Substitutions in a nanobody designed against glycine cleavage system H protein

The target is glycine cleavage system H protein, a small carrier that shuttles reaction intermediates during glycine breakdown.

Target sequence: MARVNLFFSKDHEWLRVEGDIAVVGITDYAQHELGDVVYVDLPPVGKELKKGDSGANIESVKAVSDVYAPVSGKIVEVNQNLSNTPVLINQEPFAAGWIFKISMTQTSELQELMDEKKYDEYLKGIAGE

Starting nanobody sequence: QVQLVESGGGLVQAGGSLRLSCAASGSIISGNAMGWYRQAPGKERELVAAITPRDITLYADSVKGRFTISRDNAKNTVYLQMNSLKPEDTAVYYCNFYLDRGGRGIGLYNEYWGKGTPVTVSS

Predicted complex (target, then binder):
Amino acid sequence: MARVNLFFSKDHEWLRVEGDIAVVGITDYAQHELGDVVYVDLPPVGKELKKGDSGANIESVKAVSDVYAPVSGKIVEVNQNLSNTPVLINQEPFAAGWIFKISMTQTSELQELMDEKKYDEYLKGIAGE
Amino acid sequence: QVQLVESGGGLVQAGGSLRLSCAASGSIISGNAMGWYRQAPGKERELVAAITPRDITLYADSVKGRFTISRDNAKNTVYLQMNSLKPEDTAVYYCNFYLDRGGRGIGLYNEYWGKGTPVTVSS
């Protein structure tokens, strides 16, 4: 079953397009590598980001990591459930574990992201070294 | 070169308490998440507790309410206070941390593990 509106960055963010809104989270690969998430520093609604800017910050049992904006735009919603239940990122990374939503200002930037097949190939390449 | 040395393990009866210590060389505890893992014979190593630089703690469900992780940055030491011990807590306990290299590039974490301290809880 193909997920035609789903894109991936090399930094292991996923992005799901819903009209001019992008829903952003981290991939199943990324949440496994990070380990259990214990804290999420969510961005304020209204914050403007350029592609590659830090949008959110995650603390896990292993590390503190940024979640980068895969596309430029304005934060329009954040997942407040992560304030009380950050492990949703581990349990449902593509569903309840979404982190923030961006109203995209440069939709052409989607062309620079990977689809699911390319991302799976990318993962195999970094695992193989 | 970073080294982790665990101490405080031993034999204890069920219901008893132990305090494990993990002394680290260098000033690494204040800037890194630190963890306690355990491995029982024939089982995989599992996370017991972790503490982050912001002092956010996480516990395995099996130890919540009984175990407490803490740290003393001045002594460069992480502690695991284990209360109400059960025979199923019997394992070798390991202190660890991962060295974070930024936030990009999965696999940039170096793993550092102590040699472990055995804990035996008799019934």
């Amino acid at each position: 079953m193909a997920r035609v509106n789903l894109f991936f960055s090399k930094d292991h963010e996923w992005l799901r397009v819903e009209g001019d809104i992008a829903v952003v989270g981290i991939t199943d690969y990324a949440q496994h590598e990070l380990g259990d998430v214990v804290y999420v520093d969510l961005p304020p609604v209204g914050k403007e980001l350029k592609k590659g800017d830090s949008g959110a910050n995650i603390e896990s049992v292993k590390a503190v990591s940024d979640v980068y904006a895969p596309v430029s735009g304005k934060i329009v919603e954040v997942n407040q459930n992560l304030s009380n239940t950050p492990v949703l990122i581990n349990q449902e990374p593509f569903a309840a574990g979404w982190i923030f939503k961006i109203s995209m200002t440069q939709t052409s930037e989607l062309q620079e992201l990977m689809d699911e097949k390319k991302y799976d190939e990318y993962l195999k390449g970094i695992a193989g070294e | 070169q970073v080294q982790l040395v665990e101490s405080g393990g031993g034999l204890v009866q069920a219901g008893g308490s132990l305090r494990l210590s993990c002394a680290a060389s260098g000033s690494i505890i204040s800037g890194n998440a630190m963890g306690w893992y355990r491995q029982a014979p024939g089982k995989e190593r599992e996370l017991v507790a972790a503490i982050t630089p912001r002092d956010i703690t996480l516990y395995a469900d099996s130890v919540k309410g009984r175990f407490t992780i803490s740290r003393d940055n001045a002594k460069n030491t992480v502690y695991l206070q284990m209360n109400s011990l059960k025979p199923e807590d019997t394992a070798v306990y390991y202190c660890n941390f991962y060295l974070d290299r930024g936030g990009r590039g999965i696999g940039l974490y170096n793993e550092y593990w102590g040699k472990g301290t055995p804990v035996t809880v008799s019934s």

The site includes a strand and loop stretch from target Glu59 to Ser65, the strand residues Val38 and Tyr39, and a helix bearing Glu33. Both chains are numbered sequentially, without an antibody numbering scheme. All structures and changes in binding described here come from computation, not experiment. Each mutant is made from, and compared with, the baseline, meaning the best design so far.

What does Asp100Ser do in the binder's CDR3, where the aspartate has no lasting contact with the target?

Prediction: The substitution is expected to help binding, and it enters the baseline. Serine makes no lasting contact either, while binder Ile106 gains target Ile26 and binder Leu58 loses target Asp36. Removing a negative charge near an acidic target may be useful, but the contacts do not explain the gain.

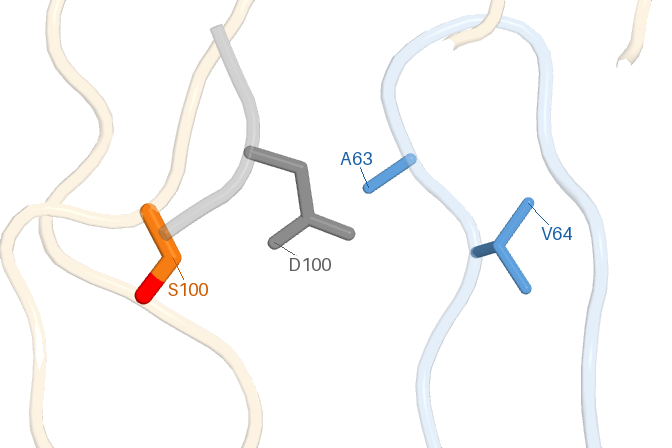
Asp100Ser near target Ala63 and Val64, with the old side chain gray, the new one orange and the target's residues blue. In every panel, a dashed line is a polar contact in that particular model; the discussion ignores those that don't recur across predictions.

Binder Thr52, in CDR2, donates a hydrogen bond to target Glu59. How does Thr52Leu fare?

Prediction: This mutant is predicted to impair binding greatly, and it is dropped. The complex cannot be modelled with confidence. Leucine has no hydroxyl to offer the carboxylate, which is a likely cause.

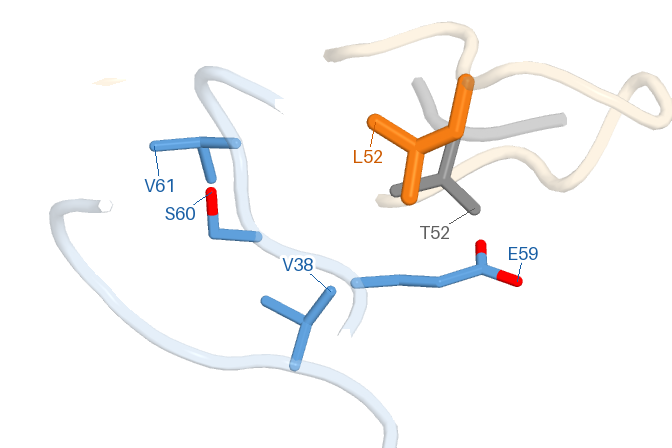
Thr52Leu with target Val38, Glu59, Ser60 and Val61.

What follows from Arg104Leu in CDR3, where the arginine forms a salt bridge with target Asp11, hydrogen-bonds to the target's Gly52 backbone and rests against its Tyr68?

Prediction: It is expected to hurt binding, so arginine stays. Leucine lies against target Ile26, Leu34 and Ser65, and its backbone hydrogen-bonds to target His12, while binder Ile106 loses target Ile26 and Ala30. The new contacts apparently do not repay the lost ones.

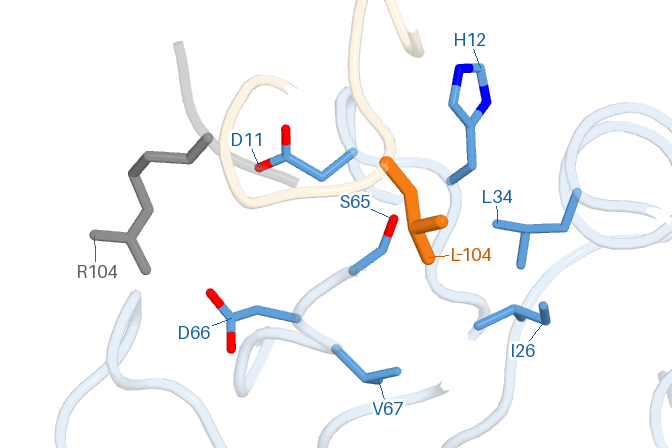
Arg104Leu, with the old binder laid onto the new pose, near target Asp11, His12, Ile26, Leu34 and Ser65.

In CDR2, binder Leu58 only grazes target Asp36 and Val61. What happens with Leu58Phe?

Prediction: Phenylalanine is predicted to improve binding and is carried forward. Its ring settles against target Val61, which binder framework residue Leu47 now also touches, although binder Arg104 loses its earlier partners. The larger side chain probably covers the hydrophobic valine more fully.

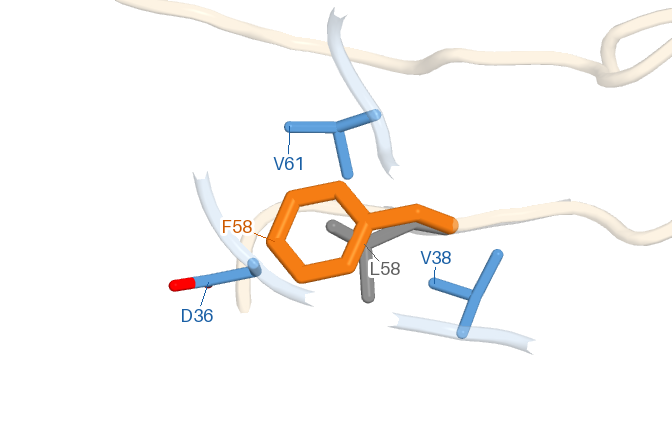
Leu58Phe with target Asp36, Val38 and Val61.

Binder Tyr98, in CDR3, leans against target Lys62. What is the effect of Tyr98Glu?

Prediction: A large loss of binding is expected, and the mutant is set aside. No reliable arrangement of the complex emerges. Glutamate could in principle pair with lysine, so the result suggests that the ring's broad surface matters more than charge pairing.

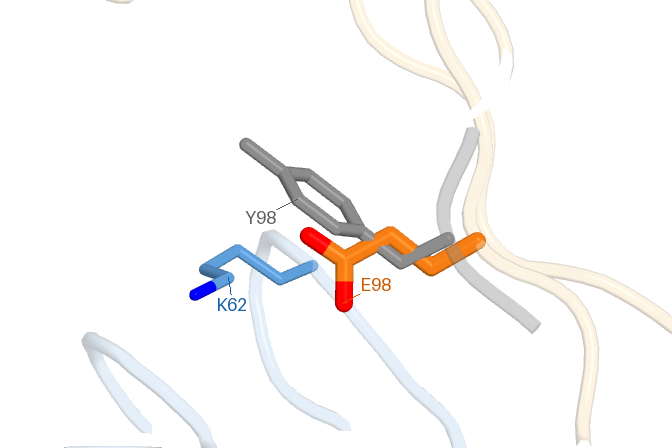
Tyr98Glu beside target Lys62.

How does Tyr109His compare, given that this CDR3 tyrosine touches target Glu33, Lys62 and Ala63 and hydrogen-bonds to target Ser65?

Prediction: Histidine is predicted to impair binding and is not kept. It only brushes target Glu33, and binder Arg104 moves from target Asp66 back to Asp11. The smaller side chain probably cannot span the space that tyrosine fills.

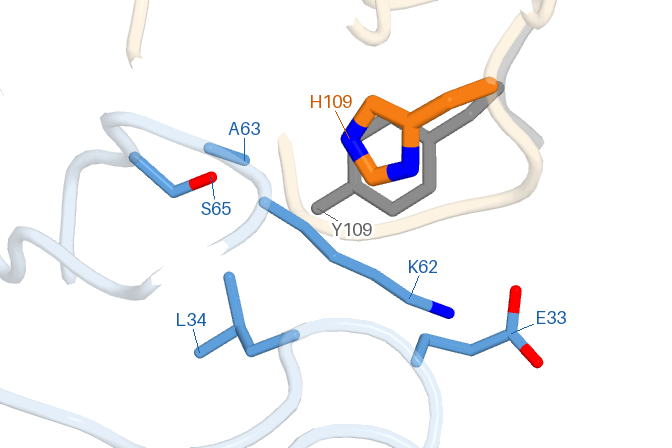
Tyr109His with target Glu33, Lys62, Ala63 and Ser65.

Binder Ile56, in CDR2, sits against target Val38 and Tyr39. What does Ile56Arg bring?

Prediction: It is expected to help binding, and the baseline now holds Arg56 alongside Ser100 and Phe58. Arginine keeps both contacts and adds a salt bridge to target Glu59. Nearby, binder Thr52 gains target Val38, binder Pro53 gains target Ala63, and binder Arg54 leaves target Tyr39 and Asp41. With so much shifting, the gain cannot be pinned on the salt bridge.

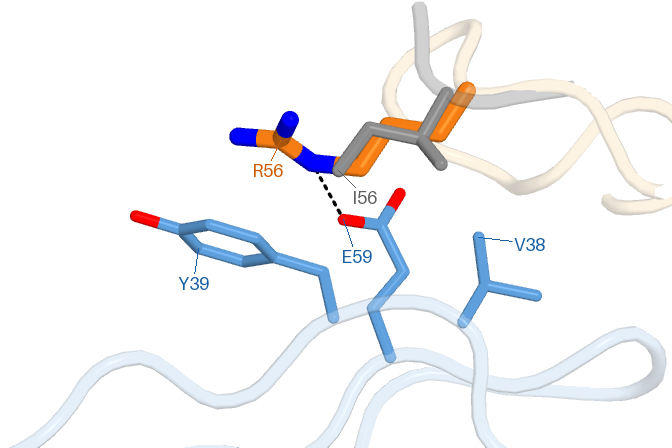
Ile56Arg with target Val38, Tyr39 and Glu59.

What about Arg101Tyr, at a CDR3 position with no stable contact with the target?

Prediction: Binding is expected to stay about the same, and the baseline stands. Tyrosine finds no partner either, which probably explains why the chemistry here matters little.

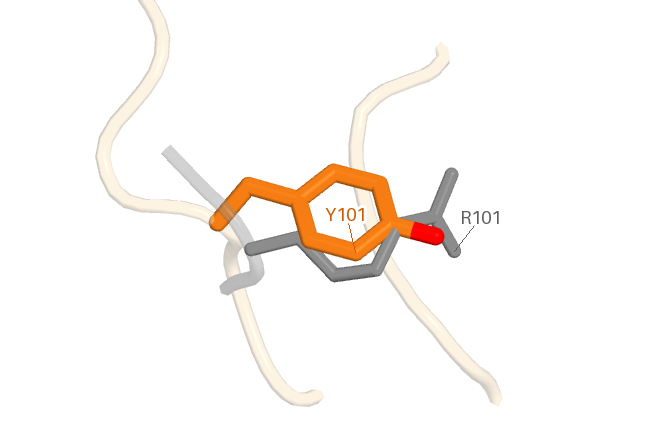
Arg101Tyr, with no target residue close enough to be drawn.

Binder Thr57, in CDR2, makes only a glancing contact with target Val38. How does Thr57Val do?

Prediction: No real change in binding is predicted, so threonine remains. Valine has a similar shape and touches the same residue just as lightly, suggesting that this hydroxyl does little for the interface.

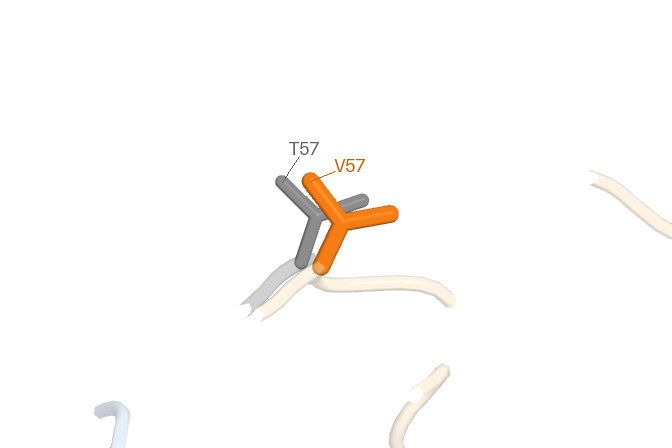
Thr57Val, with no target residue near enough to be shown.

Binder Tyr98 still lies along target Lys62. What comes of Tyr98Arg?

Prediction: The substitution is expected to hurt binding severely and is discarded. Arginine still touches the lysine but brings positive charges together, and several CDR2 contacts rearrange. Repulsion may add to the cost, but since glutamate also fares badly, the missing aromatic ring is the likelier shared cause.

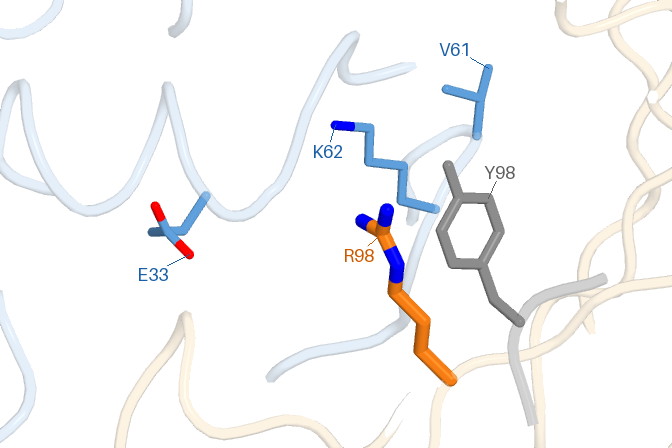
Tyr98Arg with target Glu33, Val61 and Lys62.

In CDR3, binder Ile106 nestles against target His12, Glu33 and Leu34. What does Ile106Val change?

Prediction: Predicted binding is essentially unchanged, and isoleucine is retained. Valine keeps target His12 and Glu33 and exchanges Leu34 for Tyr29 and Ala30. Either branched hydrophobic side chain seems to suit this patch.

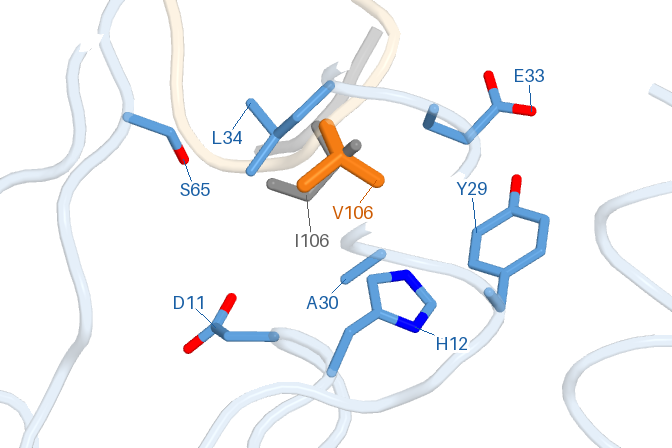
Ile106Val with target His12, Tyr29, Ala30, Glu33 and Leu34.

Binder Arg54, in CDR2, hydrogen-bonds to target Asn57, bonds through its backbone to target Glu59, and lies against Glu59 and Val64. How does Arg54Ile perform?

Prediction: Isoleucine is predicted to impair binding, so the baseline is unaltered. It retains only its packing with target Glu59, and binder Thr52 loses its own packing there. A short, branched side chain may reach target Val64 poorly and disturb the backbone hydrogen bond.

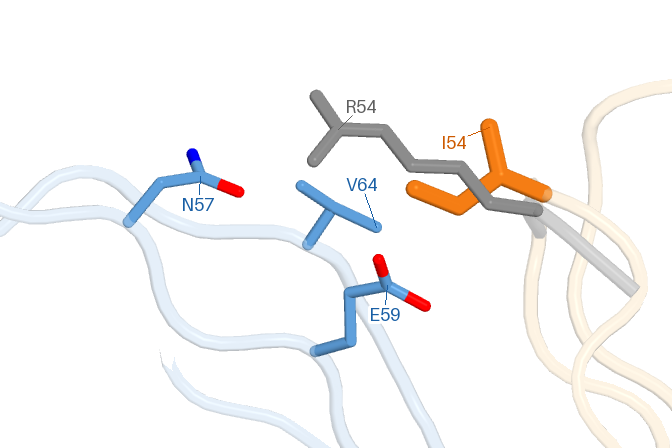
Arg54Ile with target Asn57, Glu59 and Val64.

What results from Tyr109Asp, now that this tyrosine hydrogen-bonds to the backbone of target Glu33 and rests against target Lys62?

Prediction: It is expected to hurt binding badly and is not adopted. Aspartate holds no lasting contact, and binder Arg56 loses target Val38. As with histidine, reach is probably lacking, and a negative charge near target Glu33 may make matters worse.

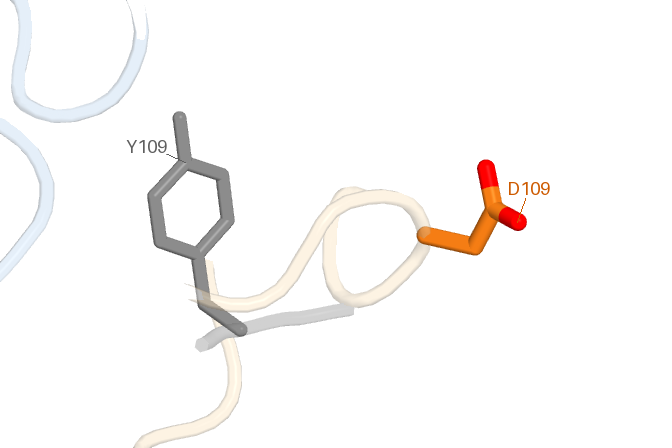
Tyr109Asp, with the old binder laid onto the new pose and no target residue close enough to be drawn.

Binder Arg56 touches target Val38 and Tyr39 and forms a salt bridge with target Glu59. What is the effect of Arg56Ala?

Prediction: Little difference in binding is expected, and arginine stays. Alanine still touches target Val38 and Tyr39, while binder Arg54 takes up salt bridges with target Glu59 and Asp41. The bridge from position 56 thus appears dispensable, perhaps because its neighbor compensates. The earlier gain may owe as much to removing isoleucine as to adding arginine.

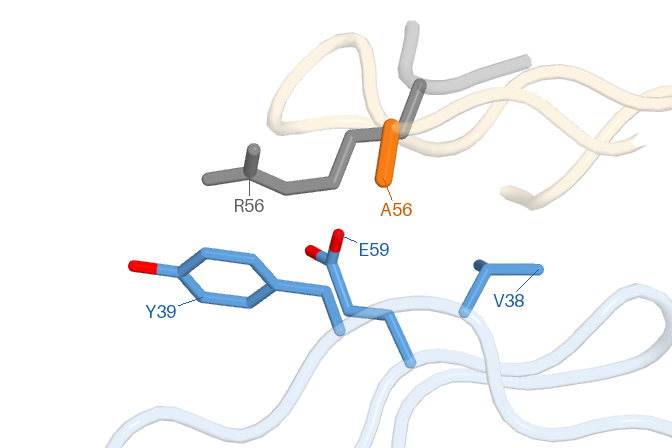
Arg56Ala with target Val38, Tyr39 and Glu59.

How does Arg54Tyr fare, replacing the arginine that engages target Asn57, Glu59 and Val64?

Prediction: This mutant is predicted to bind about as well as the baseline, which it does not replace. Tyrosine gives up the bond to target Asn57 but keeps the backbone hydrogen bond to Glu59 and the packing with Glu59 and Val64. Set beside isoleucine, this suggests that reach and backbone position count for more than charge.

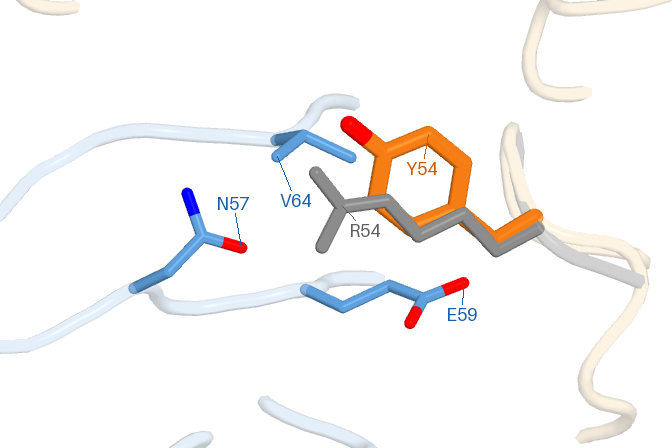
Arg54Tyr with target Asn57, Glu59 and Val64.

Binder Thr52 now touches target Val38 and Glu59 and still hydrogen-bonds to the glutamate. What does Thr52Val do?

Prediction: Valine is predicted to impair binding sharply and is left out. It touches both residues but makes no hydrogen bond, and binder Arg56 loses target Val38. Because valine is nearly the same shape as threonine, the result points to the hydroxyl, which leucine also lacks.

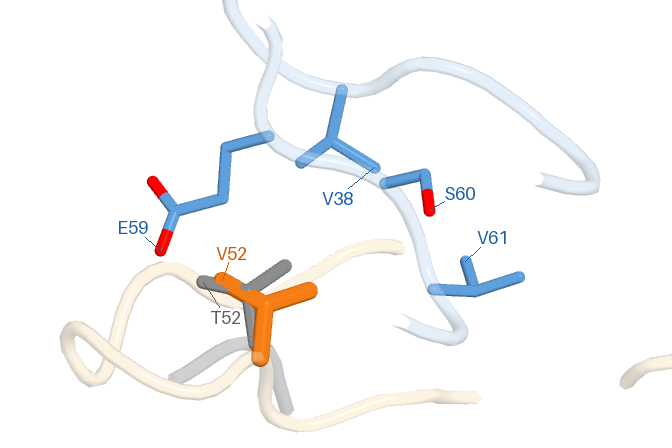
Thr52Val with target Val38, Glu59, Ser60 and Val61.

In CDR1, binder Ala33 sits against target Lys62. What happens with Ala33Glu?

Prediction: The substitution is expected to hurt binding greatly, so alanine remains. The glutamate touches target Val61, Lys62 and Ala63 without forming a salt bridge, and binder Arg54 loses its backbone hydrogen bond to target Glu59. A larger, charged group probably crowds this spot and displaces CDR2.

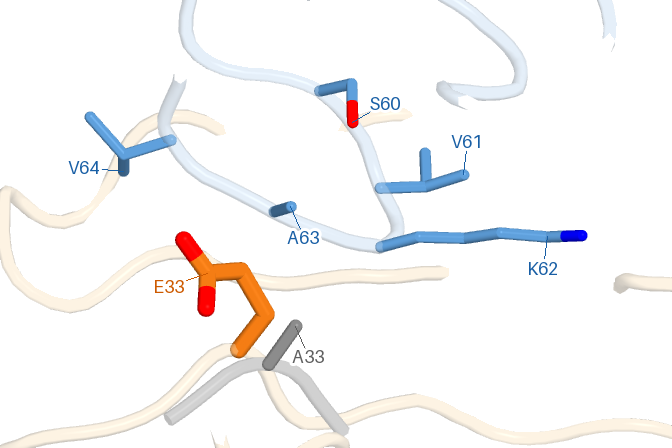
Ala33Glu with target Val61, Lys62 and Ala63.

Binder Pro53, in CDR2, lies against target Ala63 and Val64. How does Pro53Val compare?

Prediction: It is expected to leave binding much as it was and is not carried forward. Valine keeps both contacts, so a small nonpolar side chain seems sufficient without the proline ring.

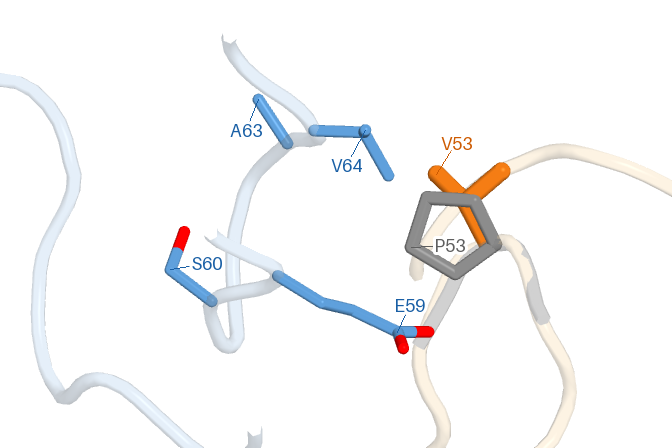
Pro53Val with target Glu59, Ser60, Ala63 and Val64.

The best design overall is Ile56Arg/Leu58Phe/Asp100Ser. It is predicted to bind far better than the starting nanobody, although its modelled interface is only moderately certain.

Final sequence: QVQLVESGGGLVQAGGSLRLSCAASGSIISGNAMGWYRQAPGKERELVAAITPRDRTFYADSVKGRFTISRDNAKNTVYLQMNSLKPEDTAVYYCNFYLSRGGRGIGLYNEYWGKGTPVTVSS

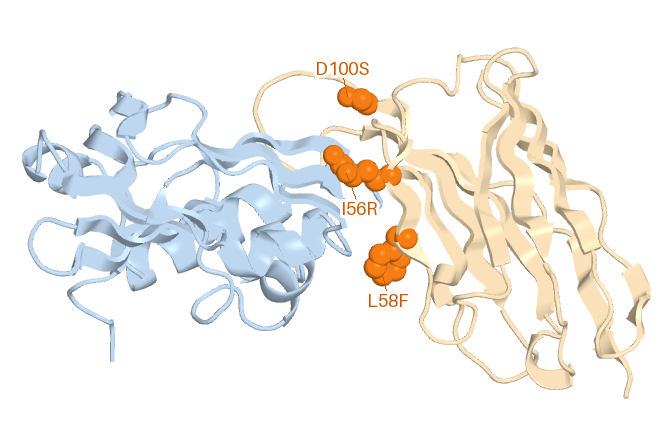
The final complex, with the target pale blue, the binder pale orange and the side chains that differ from the start as orange spheres.

The predictions favor a binder that grips the target's Glu59 to Val64 stretch with a hydroxyl at position 52 for Glu59, tyrosines at 98 and 109 beside Lys62, and phenylalanine at 58 over Val61. They also favor a small residue at binder position 33, a long or aromatic one at 54, arginine over leucine at 104, and serine over aspartate at 100. Binder positions 53, 57, 101 and 106 tolerate the substitutions tried, and 56 accepts arginine or alanine. The changes to avoid are a purely nonpolar side chain at 52, a charged one at 98, a shorter one at 109, isoleucine at 54 and glutamate at 33.